A nanobody against a Brachybacterium histidine phosphatase family protein

The surface this nanobody covers, on a histidine phosphatase family protein from Brachybacterium, is a partly hydrophobic helix face flanked by an arginine-bearing loop and a glutamine-rich stretch. Every structure and every change in binding described here is computed, and none has been confirmed by measurement.

Target sequence: MATRVLLLQHGEKRRTAGDPVLTSRGRAQAEAAARLLTRLHPVALVSSPLARARETIAPLSDALGLDVDIDLRLRERMNLDAGESVEEFVRAWSRSSTERSWSPPRGRSSCSTARDMMRAVESHAVDGSVVVLATHGGATIDLLRSVLGDDELERRAPALIQQGVPGGAVTSLVPSDGSWAVHTIADDSHVPGGQNSGHAPA

Starting nanobody: QVQLVESGGGLVQPRGSLRLSCAASGFTNGILQISWYRQAPGKEREMVSTIYLIVEGTNYSDSVKGRFTISRDNAKNTVYLHMNSLKPEDTAVYYCNAILNGSSPWGQGTQVTVSS

Here is the predicted structure of the unmutated complex.
Amino acid sequence: MATRVLLLQHGEKRRTAGDPVLTSRGRAQAEAAARLLTRLHPVALVSSPLARARETIAPLSDALGLDVDIDLRLRERMNLDAGESVEEFVRAWSRSSTERSWSPPRGRSSCSTARDMMRAVESHAVDGSVVVLATHGGATIDLLRSVLGDDELERRAPALIQQGVPGGAVTSLVPSDGSWAVHTIADDSHVPGGQNSGHAPA
Amino acid sequence: QVQLVESGGGLVQPRGSLRLSCAASGFTNGILQISWYRQAPGKEREMVSTIYLIVEGTNYSDSVKGRFTISRDNAKNTVYLHMNSLKPEDTAVYYCNAILNGSSPWGQGTQVTVSS
């Protein structure tokens, strides 16, 4: 069995500030991901502390009888807390996406998020085994931008930076030459009715 | 890429109504908000209304509050601007704008003309 770390995108969340849970569509995406990932026999499950990520990996945890560890490094770049300005959040999110070293008032820079994500990948990887890390679209894209660079990411997954990662999608990382290579990007082919193409994101 | 196409503009009498549509195509999961802007001849482009996609919520400029309503049909990836009680001052080219992760595409615009 080859060493693989799988990043699982949380399912569709409710449109509320704070720590929103999944919608019914988000729960269906989580169930689809569990059916796929159970067949890969992962040996460890880890999640972001945010409810939407925990709820997404829960069906897989139930199916495998494995506990889910929490790792703060898997948290989204920025989270809109209750009572915060949506307008300021959108402005800071946009700036942190363009200026990758800029640290928003709440959250982390794109670069810091990518660094934390890679350290989580390295910390949880198990030689010869599959592990699953439930996380978020911004954090996943931040990681991919650092590992591949923007030009290569655009070539492999056109417009992903702007469009985000679909709910329930899986990104896979494999060891390569003393570091990590990206094998697949944001694959949601297992999610019924998620995207019309059912193929890898553009 | 996300592409935005506006439609529904036209000529309408004062106190009439019109519905504008902004259809988004492409992979739209990453859109944070969609806004309508307008630009009258000789004037700067100004915000009309915004619908947020990351949370439930809308915003309106003072000049249209109570007369215009922004809404979204999630199934069709379409945002509507329902324009009621139209005035000659509402005459403008109306543009749709989306904010995504690191980009902010615009549509081509649709003309709204309120005659006297």
């Amino acid at each position: 069995m080859a060493t693989r770390v799988l990043l699982l995108q949380h399912g569709e969340k409710r449109r509320t500030a704070g720590d929103p849970v999944l919608t019914s569509r988000g729960r269906a995406q989580a169930e689809a991901a569990a059916r796929l990932l159970t067949r890969l026999h992962p040996v460890a499950l880890v999640s972001s502390p945010l409810a939407r990520a925990r709820e997404t990996i829960a069906p897989l945890s139930d199916a495998l009888g494995l506990d889910v560890d929490i790792d703060l490094r898997l948290r989204e770049r920025m989270n809109l807390d209750a009572g915060e300005s949506v307008e300021e959040f959108v402005r800071a999110w946009s700036r942190s996406s363009t200026e990758r070293s800029w640290s928003p008032p709440r959250g982390r820079s794109s670069c810091s998020t990518a660094r934390d994500m890679m350290r989580a990948v390295e910390s949880h990887a198990v030689d010869g085994s599959v592990v699953v890390l439930a996380t978020h679209g911004g954090a996943t894209i931040d990681l991919l931008r650092s590992v591949l660079g923007d030009d290569e990411l655009e070539r492999r997954a056109p417009a992903l930076i702007q469009q985000g990662v679909p709910g329930g999608a899986v990104t896979s990382l494999v060891p390569s030459d003393g570091s990590w290579a990206v094998h697949t990007i944001a694959d949601d082919s297992h999610v019924p009715g998620g995207q019309n193409s059912g193929h890898a994101p553009a | 890429q996300v592409q935005l196409v506006e439609s529904g503009g036209g000529l309408v009498q004062p106190r009439g109504s019109l519905r504008l549509s902004c259809a988004a195509s492409g992979f739209t999961n990453g859109i944070l908000q969609i806004s309508w802007y307008r630009q009258a001849p000789g004037k700067e482009r100004e915000m009309v209304s915004t619908i947020y996609l990351i949370v439930e919520g809308t915003n309106y400029s003072d000049s249209v509050k109570g007369r215009f309503t922004i809404s979204r049909d999630n199934a069709k990836n379409t945002v509507y601007l329902h324009m009621n009680s139209l005035k000659p001052e509402d005459t403008a080219v109306y543009y749709c704008n989306a904010i995504l992760n690191g980009s902010s595409p615009w549509g081509q615009g649709t003309q709204v003309t309120v005659s006297s």

Numbering runs sequentially along each chain, with no antibody scheme. Each candidate is made by substitution in the current lead, the best nanobody up to that point.

Tyr52→Gln alters a CDR2 residue that rests on target Val86 and Glu87, hydrogen bonds to Glu87 and reaches Arg15 through its backbone. Under this substitution, predicted affinity moves sharply downward. Glutamine keeps only the Val86 contact, which suggests that a flexible polar chain is a poor substitute for the ring.

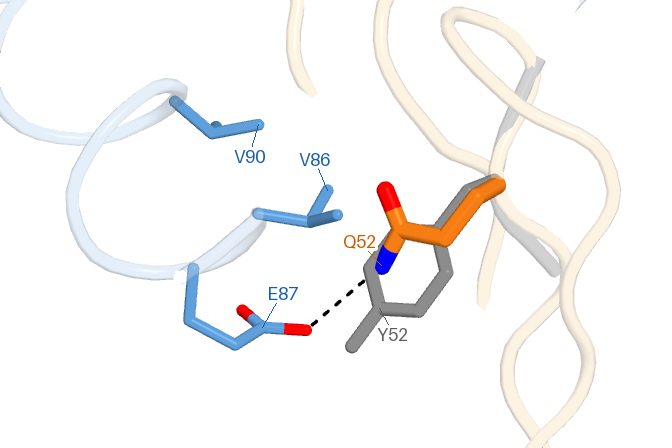
Tyr52→Gln, with the old side chain gray, the new one orange, and target Val86, Glu87 and Val90 blue. Here and below, any dashes link polar atoms that lie close in one sampled model; only those that persist from model to model count as bonds in the text.

Leu32→Pro/Gly102→His changes a CDR1 leucine lying against target Val90 and Trp93 and a CDR3 glycine grazing target Ser97 and Thr98. This candidate is predicted to bind far more weakly than the current lead. It has no reliable pose. Proline may distort CDR1, but the two effects cannot be separated.

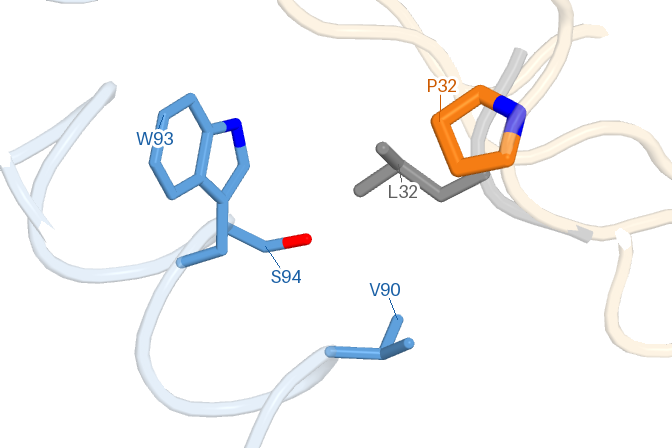
Leu32→Pro laid onto the earlier pose, beside target Val90, Trp93 and Ser94.

Gly30→Asn/Val55→Phe replaces a CDR1 glycine that shares a backbone hydrogen bond with target Gln163 and a CDR2 valine set among target Thr16, Ala17, Leu80 and Val86. With both, the modelled binder appears to bind much less tightly. Asn30 meets target Gln163 and Gly164, while Phe55 trades target Thr16 and Ala17 for Phe89. Binder Tyr52 and Ile54 lose backbone hydrogen bonds, so the ring may be displacing CDR2, though either substitution could be responsible.

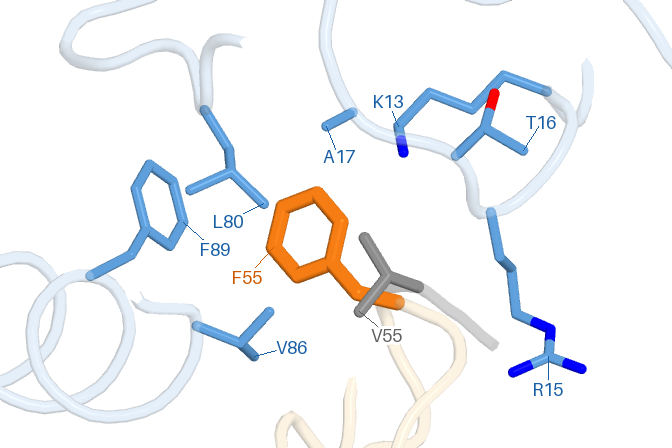
Val55→Phe among target Thr16, Ala17, Leu80, Val86 and Phe89.

Leu100→Thr changes a CDR3 residue that leans on target Gln162. The computed verdict is improved binding, and this candidate becomes the current lead. Threonine keeps the contact, and binder Val2, Phe27 and Asn29 gain contacts, including a backbone hydrogen bond from Asn29 to target Gln163. A smaller, polar side chain may let these neighbours settle closer to the glutamines.

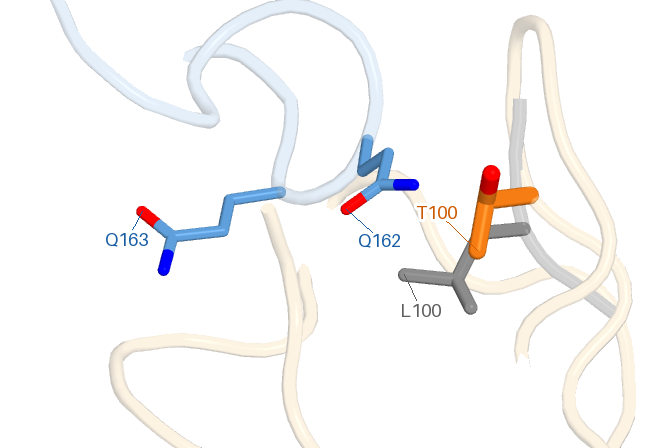
Leu100→Thr beside target Gln162 and Gln163.

Gly102→Thr/Ser103→Gln alters the CDR3 glycine near target Ser97 and Thr98 and a serine that hydrogen bonds to target Gln162. With this pair, the predicted hold on the target tightens, and both are carried forward. Thr102 sits against target Thr98, whereas Gln103 gives up the hydrogen bond and only brushes target Ser94. Binder Phe27 and Ile54 also find new packing. A closer overall fit may explain the gain, but neither substitution can be credited alone.

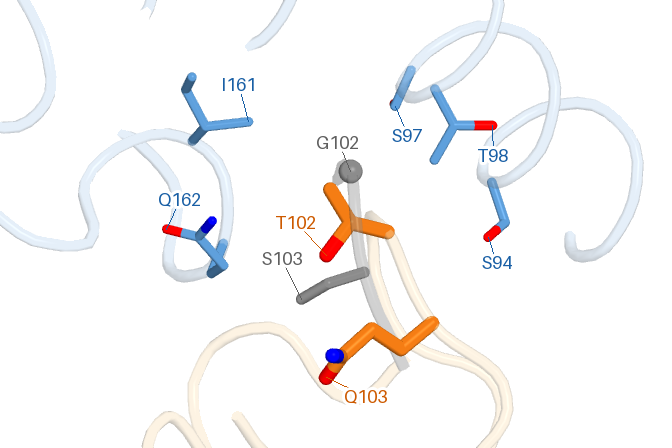
Gly102→Thr/Ser103→Gln near target Ser94, Ser97, Thr98 and Gln162.

Asn29→Lys changes a CDR1 residue resting on target Gln163. When it is introduced into the current lead, predicted binding is essentially unchanged, and Asn29 stays. Lysine makes the same contact, so the asparagine amide seems dispensable.

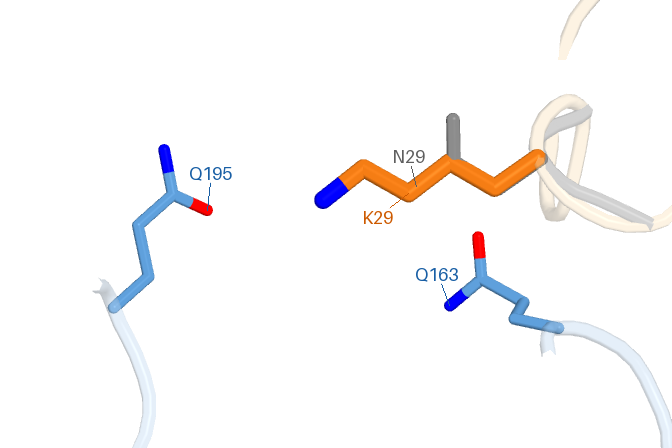
Asn29→Lys beside target Gln163 and Gln195.

Asn101→Met replaces a CDR3 residue that hydrogen bonds to target Trp93, Ser97 and the backbone of Gln162. Under this substitution, computed affinity drops steeply. Methionine only skims the surrounding residues and makes none of those bonds. The site probably needs a compact amide that can both donate and accept hydrogen bonds.

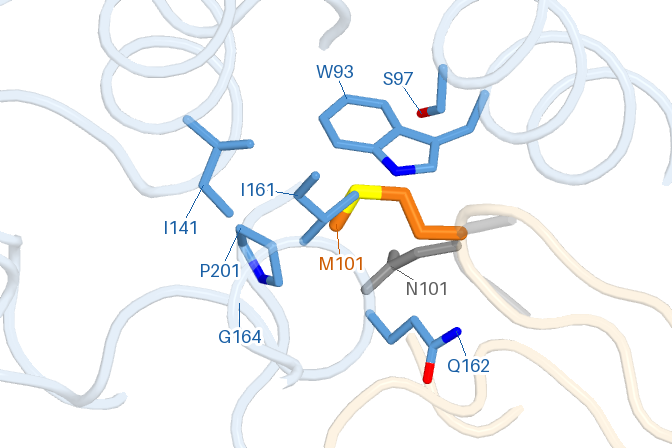
Asn101→Met among target Trp93, Ser97, Ile161 and Gln162.

Leu32→Ile reshapes the side chain lying on target Val90 and Trp93. This candidate is expected to bind far more weakly than the current lead. Isoleucine keeps Val90 but loses Trp93, and binder Ile54 slips off target Val86 and Val90. Since the isomers differ in where they branch, shape appears to matter here beyond hydrophobicity.

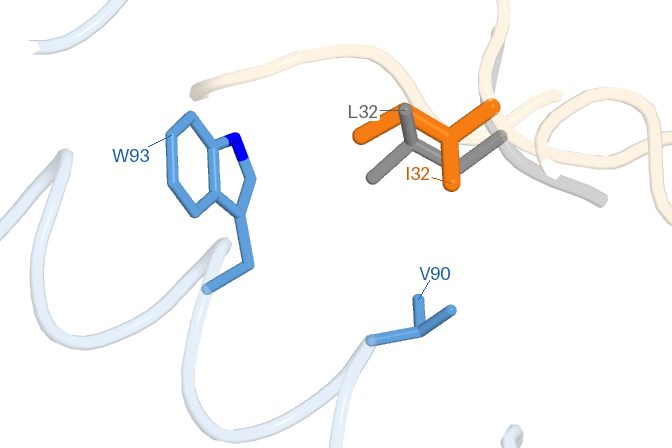
Leu32→Ile beside target Val90 and Trp93.

Phe27→Asn removes a CDR1 ring that touches target Ala159, Gln162 and Gln163. With it, the modelled binder appears to bind about as tightly, and the current lead stands. Asparagine loses Ala159 but keeps both glutamines and hydrogen bonds to Gln163, plausibly an even trade.

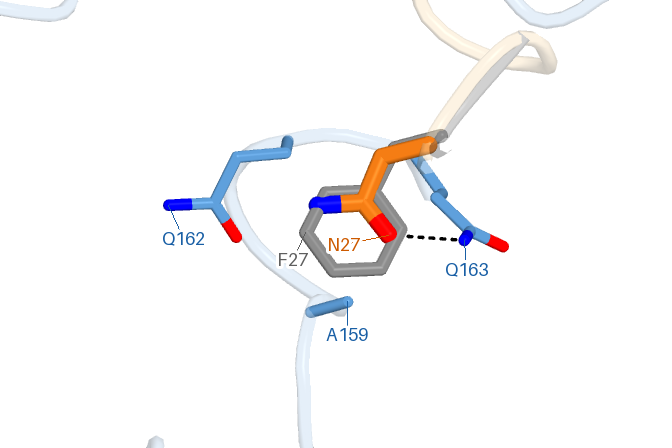
Phe27→Asn near target Ala159, Gln162 and Gln163.

Leu53→Phe enlarges a CDR2 residue whose only contact is a backbone hydrogen bond to target Arg15. The predicted verdict is steady binding, so leucine is retained. Phenylalanine preserves the bond, as might be expected of a contact that does not use the side chain.

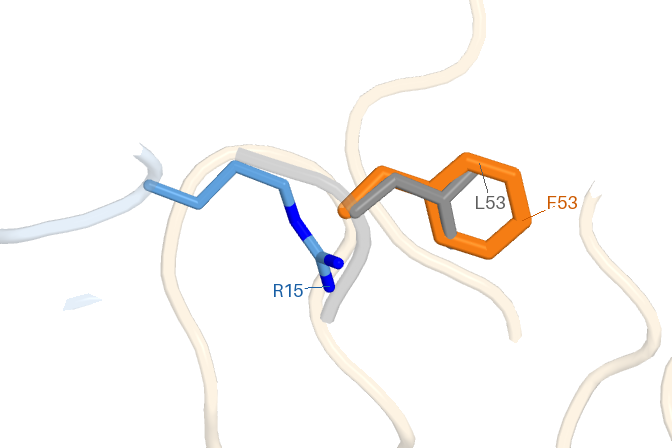
Leu53→Phe beside target Arg15.

Ile54→Tyr changes a CDR2 residue nestled against target Val86, Phe89 and Val90. With tyrosine, the computed hold is about the same, and the substitution is not kept. The ring stays on Phe89 and exchanges the valines for target Leu80, suggesting that this hydrophobic patch can be covered in more than one way.

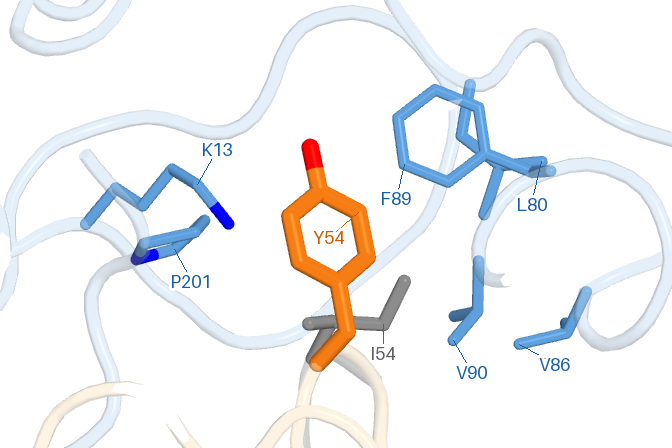
Ile54→Tyr among target Leu80, Val86, Phe89 and Val90.

Gly30→Leu adds a side chain where the current lead lightly touches target Gln162 and Gln163. When it is introduced, predicted binding is greatly weakened. Leucine reaches target Gly198, His199 and Pro201 and forms a backbone hydrogen bond with Gln162, but binder Phe27 and Asn101 lose packing. Glycine's small size or backbone freedom may be what lets CDR1 sit well.

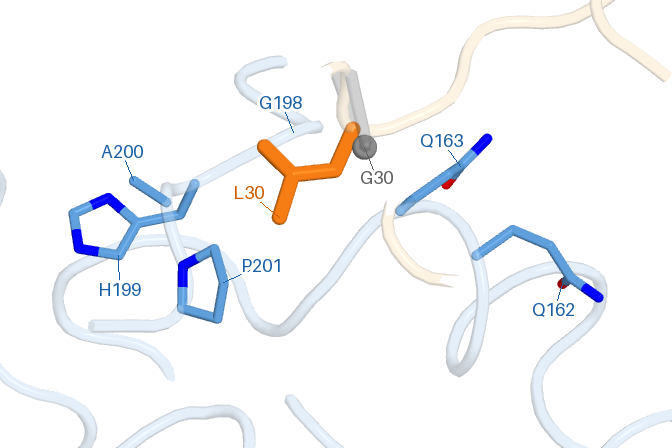
Gly30→Leu near target Gln162, Gln163, Gly198, His199 and Pro201.

Val55→Ala trims a residue that now lies against target Arg15, Thr16 and Val86, with its backbone bonded to Arg15. Under this substitution, expected affinity moves far downward. Alanine retains only Val86, and binder Glu56 loses its packing against target Arg15. Valine's bulk probably bridges the target's loop and helix, steadying CDR2.

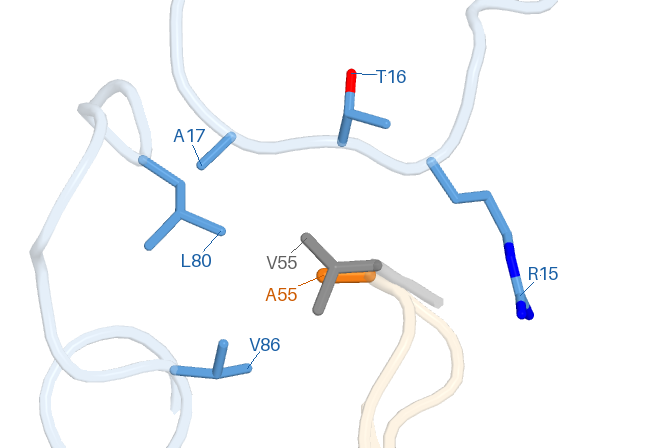
Val55→Ala among target Arg15, Thr16, Leu80 and Val86.

Tyr52→Phe removes the hydroxyl from a residue that, in the current lead, rests on target Val86 and bonds to Arg15 through its backbone. This candidate is predicted to bind about as strongly, and tyrosine stays. Phenylalanine keeps both contacts and also touches target Glu87. Taken with the glutamine result, this points to the ring as the useful part.

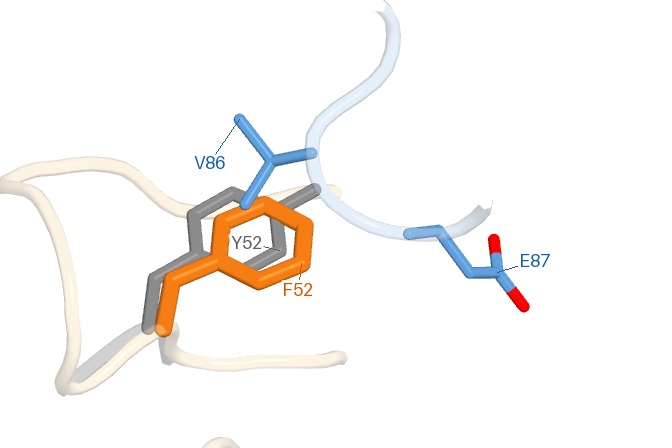
Tyr52→Phe beside target Val86 and Glu87.

Leu32→Gly/Tyr52→Phe pairs that same change over target Val86 with removal of the side chain on target Val90 and Trp93. The computed verdict is much worse binding. No dependable pose emerges. Because Tyr52→Phe alone is neutral, the missing leucine is the likely cause.

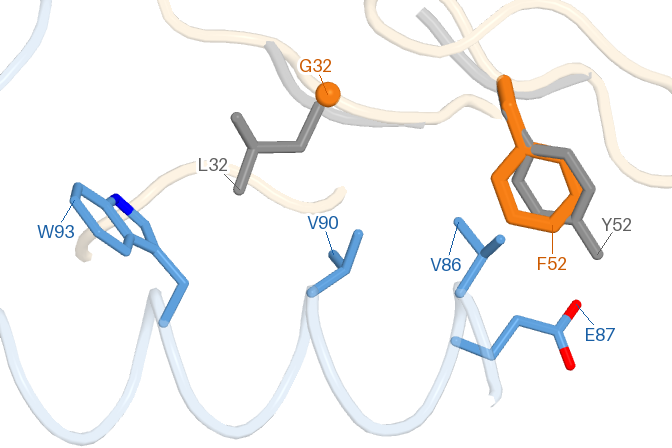
Leu32→Gly/Tyr52→Phe laid onto the earlier pose, with target Val86, Glu87, Val90 and Trp93.

Leu32→Ser puts a small polar residue where leucine meets target Val90 and Trp93. With serine, the predicted hold loosens greatly. The binder cannot be placed with confidence, and a short hydroxyl side chain presumably cannot cover this nonpolar surface.

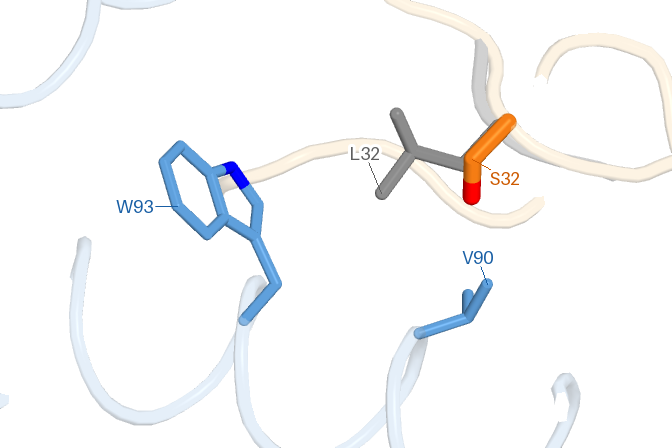
Leu32→Ser laid onto the earlier pose, beside target Val90 and Trp93.

Leu32→Asn/Asn101→Asp changes both the leucine on target Val90 and Trp93 and the asparagine bonded to target Trp93, Ser97 and Gln162. When the pair is introduced, modelled binding is severely weakened. There is no trustworthy pose to inspect. Losing the leucine could be enough, and aspartate's side chain cannot donate a hydrogen bond to a backbone carbonyl, but their shares are unknown.

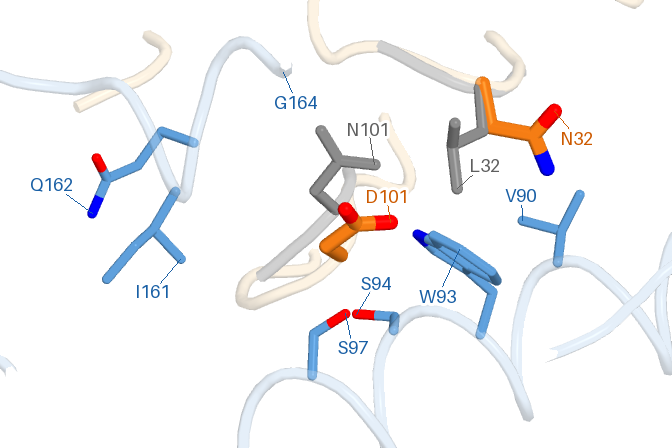
Leu32→Asn/Asn101→Asp laid onto the earlier pose, with target Val90, Trp93, Ser97 and Gln162.

Gln33→Ser shortens a CDR1 residue that presses on target Val90. Under this substitution, predicted affinity moves upward, and the candidate becomes the current lead. Serine hardly reaches Val90, so the contacts do not explain the gain. Withdrawing a long polar chain from a hydrophobic surface is one possible benefit.

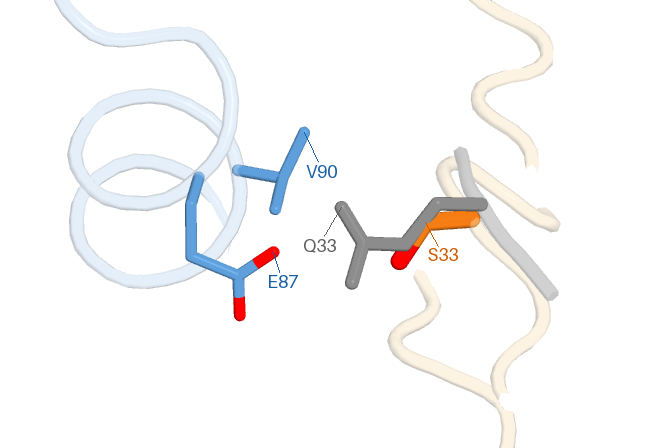
Gln33→Ser beside target Glu87 and Val90.

The best design overall carries Gln33→Ser/Leu100→Thr/Gly102→Thr/Ser103→Gln. It is predicted to bind far better than the starting nanobody, with a confidently modelled interface.

Final sequence: QVQLVESGGGLVQPRGSLRLSCAASGFTNGILSISWYRQAPGKEREMVSTIYLIVEGTNYSDSVKGRFTISRDNAKNTVYLHMNSLKPEDTAVYYCNAITNTQSPWGQGTQVTVSS

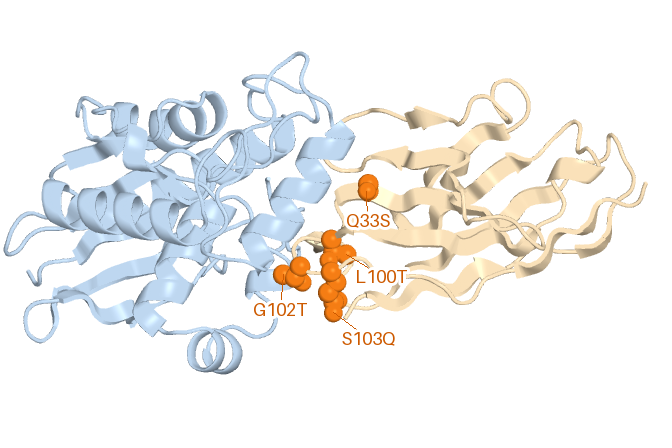
The final complex, with the target pale blue, the binder pale orange and side chains that differ from the start as orange spheres.

The predictions favor a binder that covers the target helix from Val86 to Trp93 with well-fitted hydrophobic side chains and makes hydrogen bonds on either side. Binder positions 32, 52, 55 and 101 appear to carry the interface. They call for leucine at 32 against target Val90 and Trp93, an aromatic ring at 52 over target Val86, valine at 55 where the CDR2 backbone meets target Arg15, and asparagine at 101 between target Trp93 and Gln162.

Around that core, the predictions favor small polar residues at binder positions 33 and 100, Thr102 together with Gln103, and glycine at 30. Positions 27, 29, 53 and 54 each tolerate the one alternative tried. The changes to avoid are replacing Leu32, even with isoleucine, removing the ring at 52, shrinking Val55, giving up the amide at 101 and adding bulk at 30.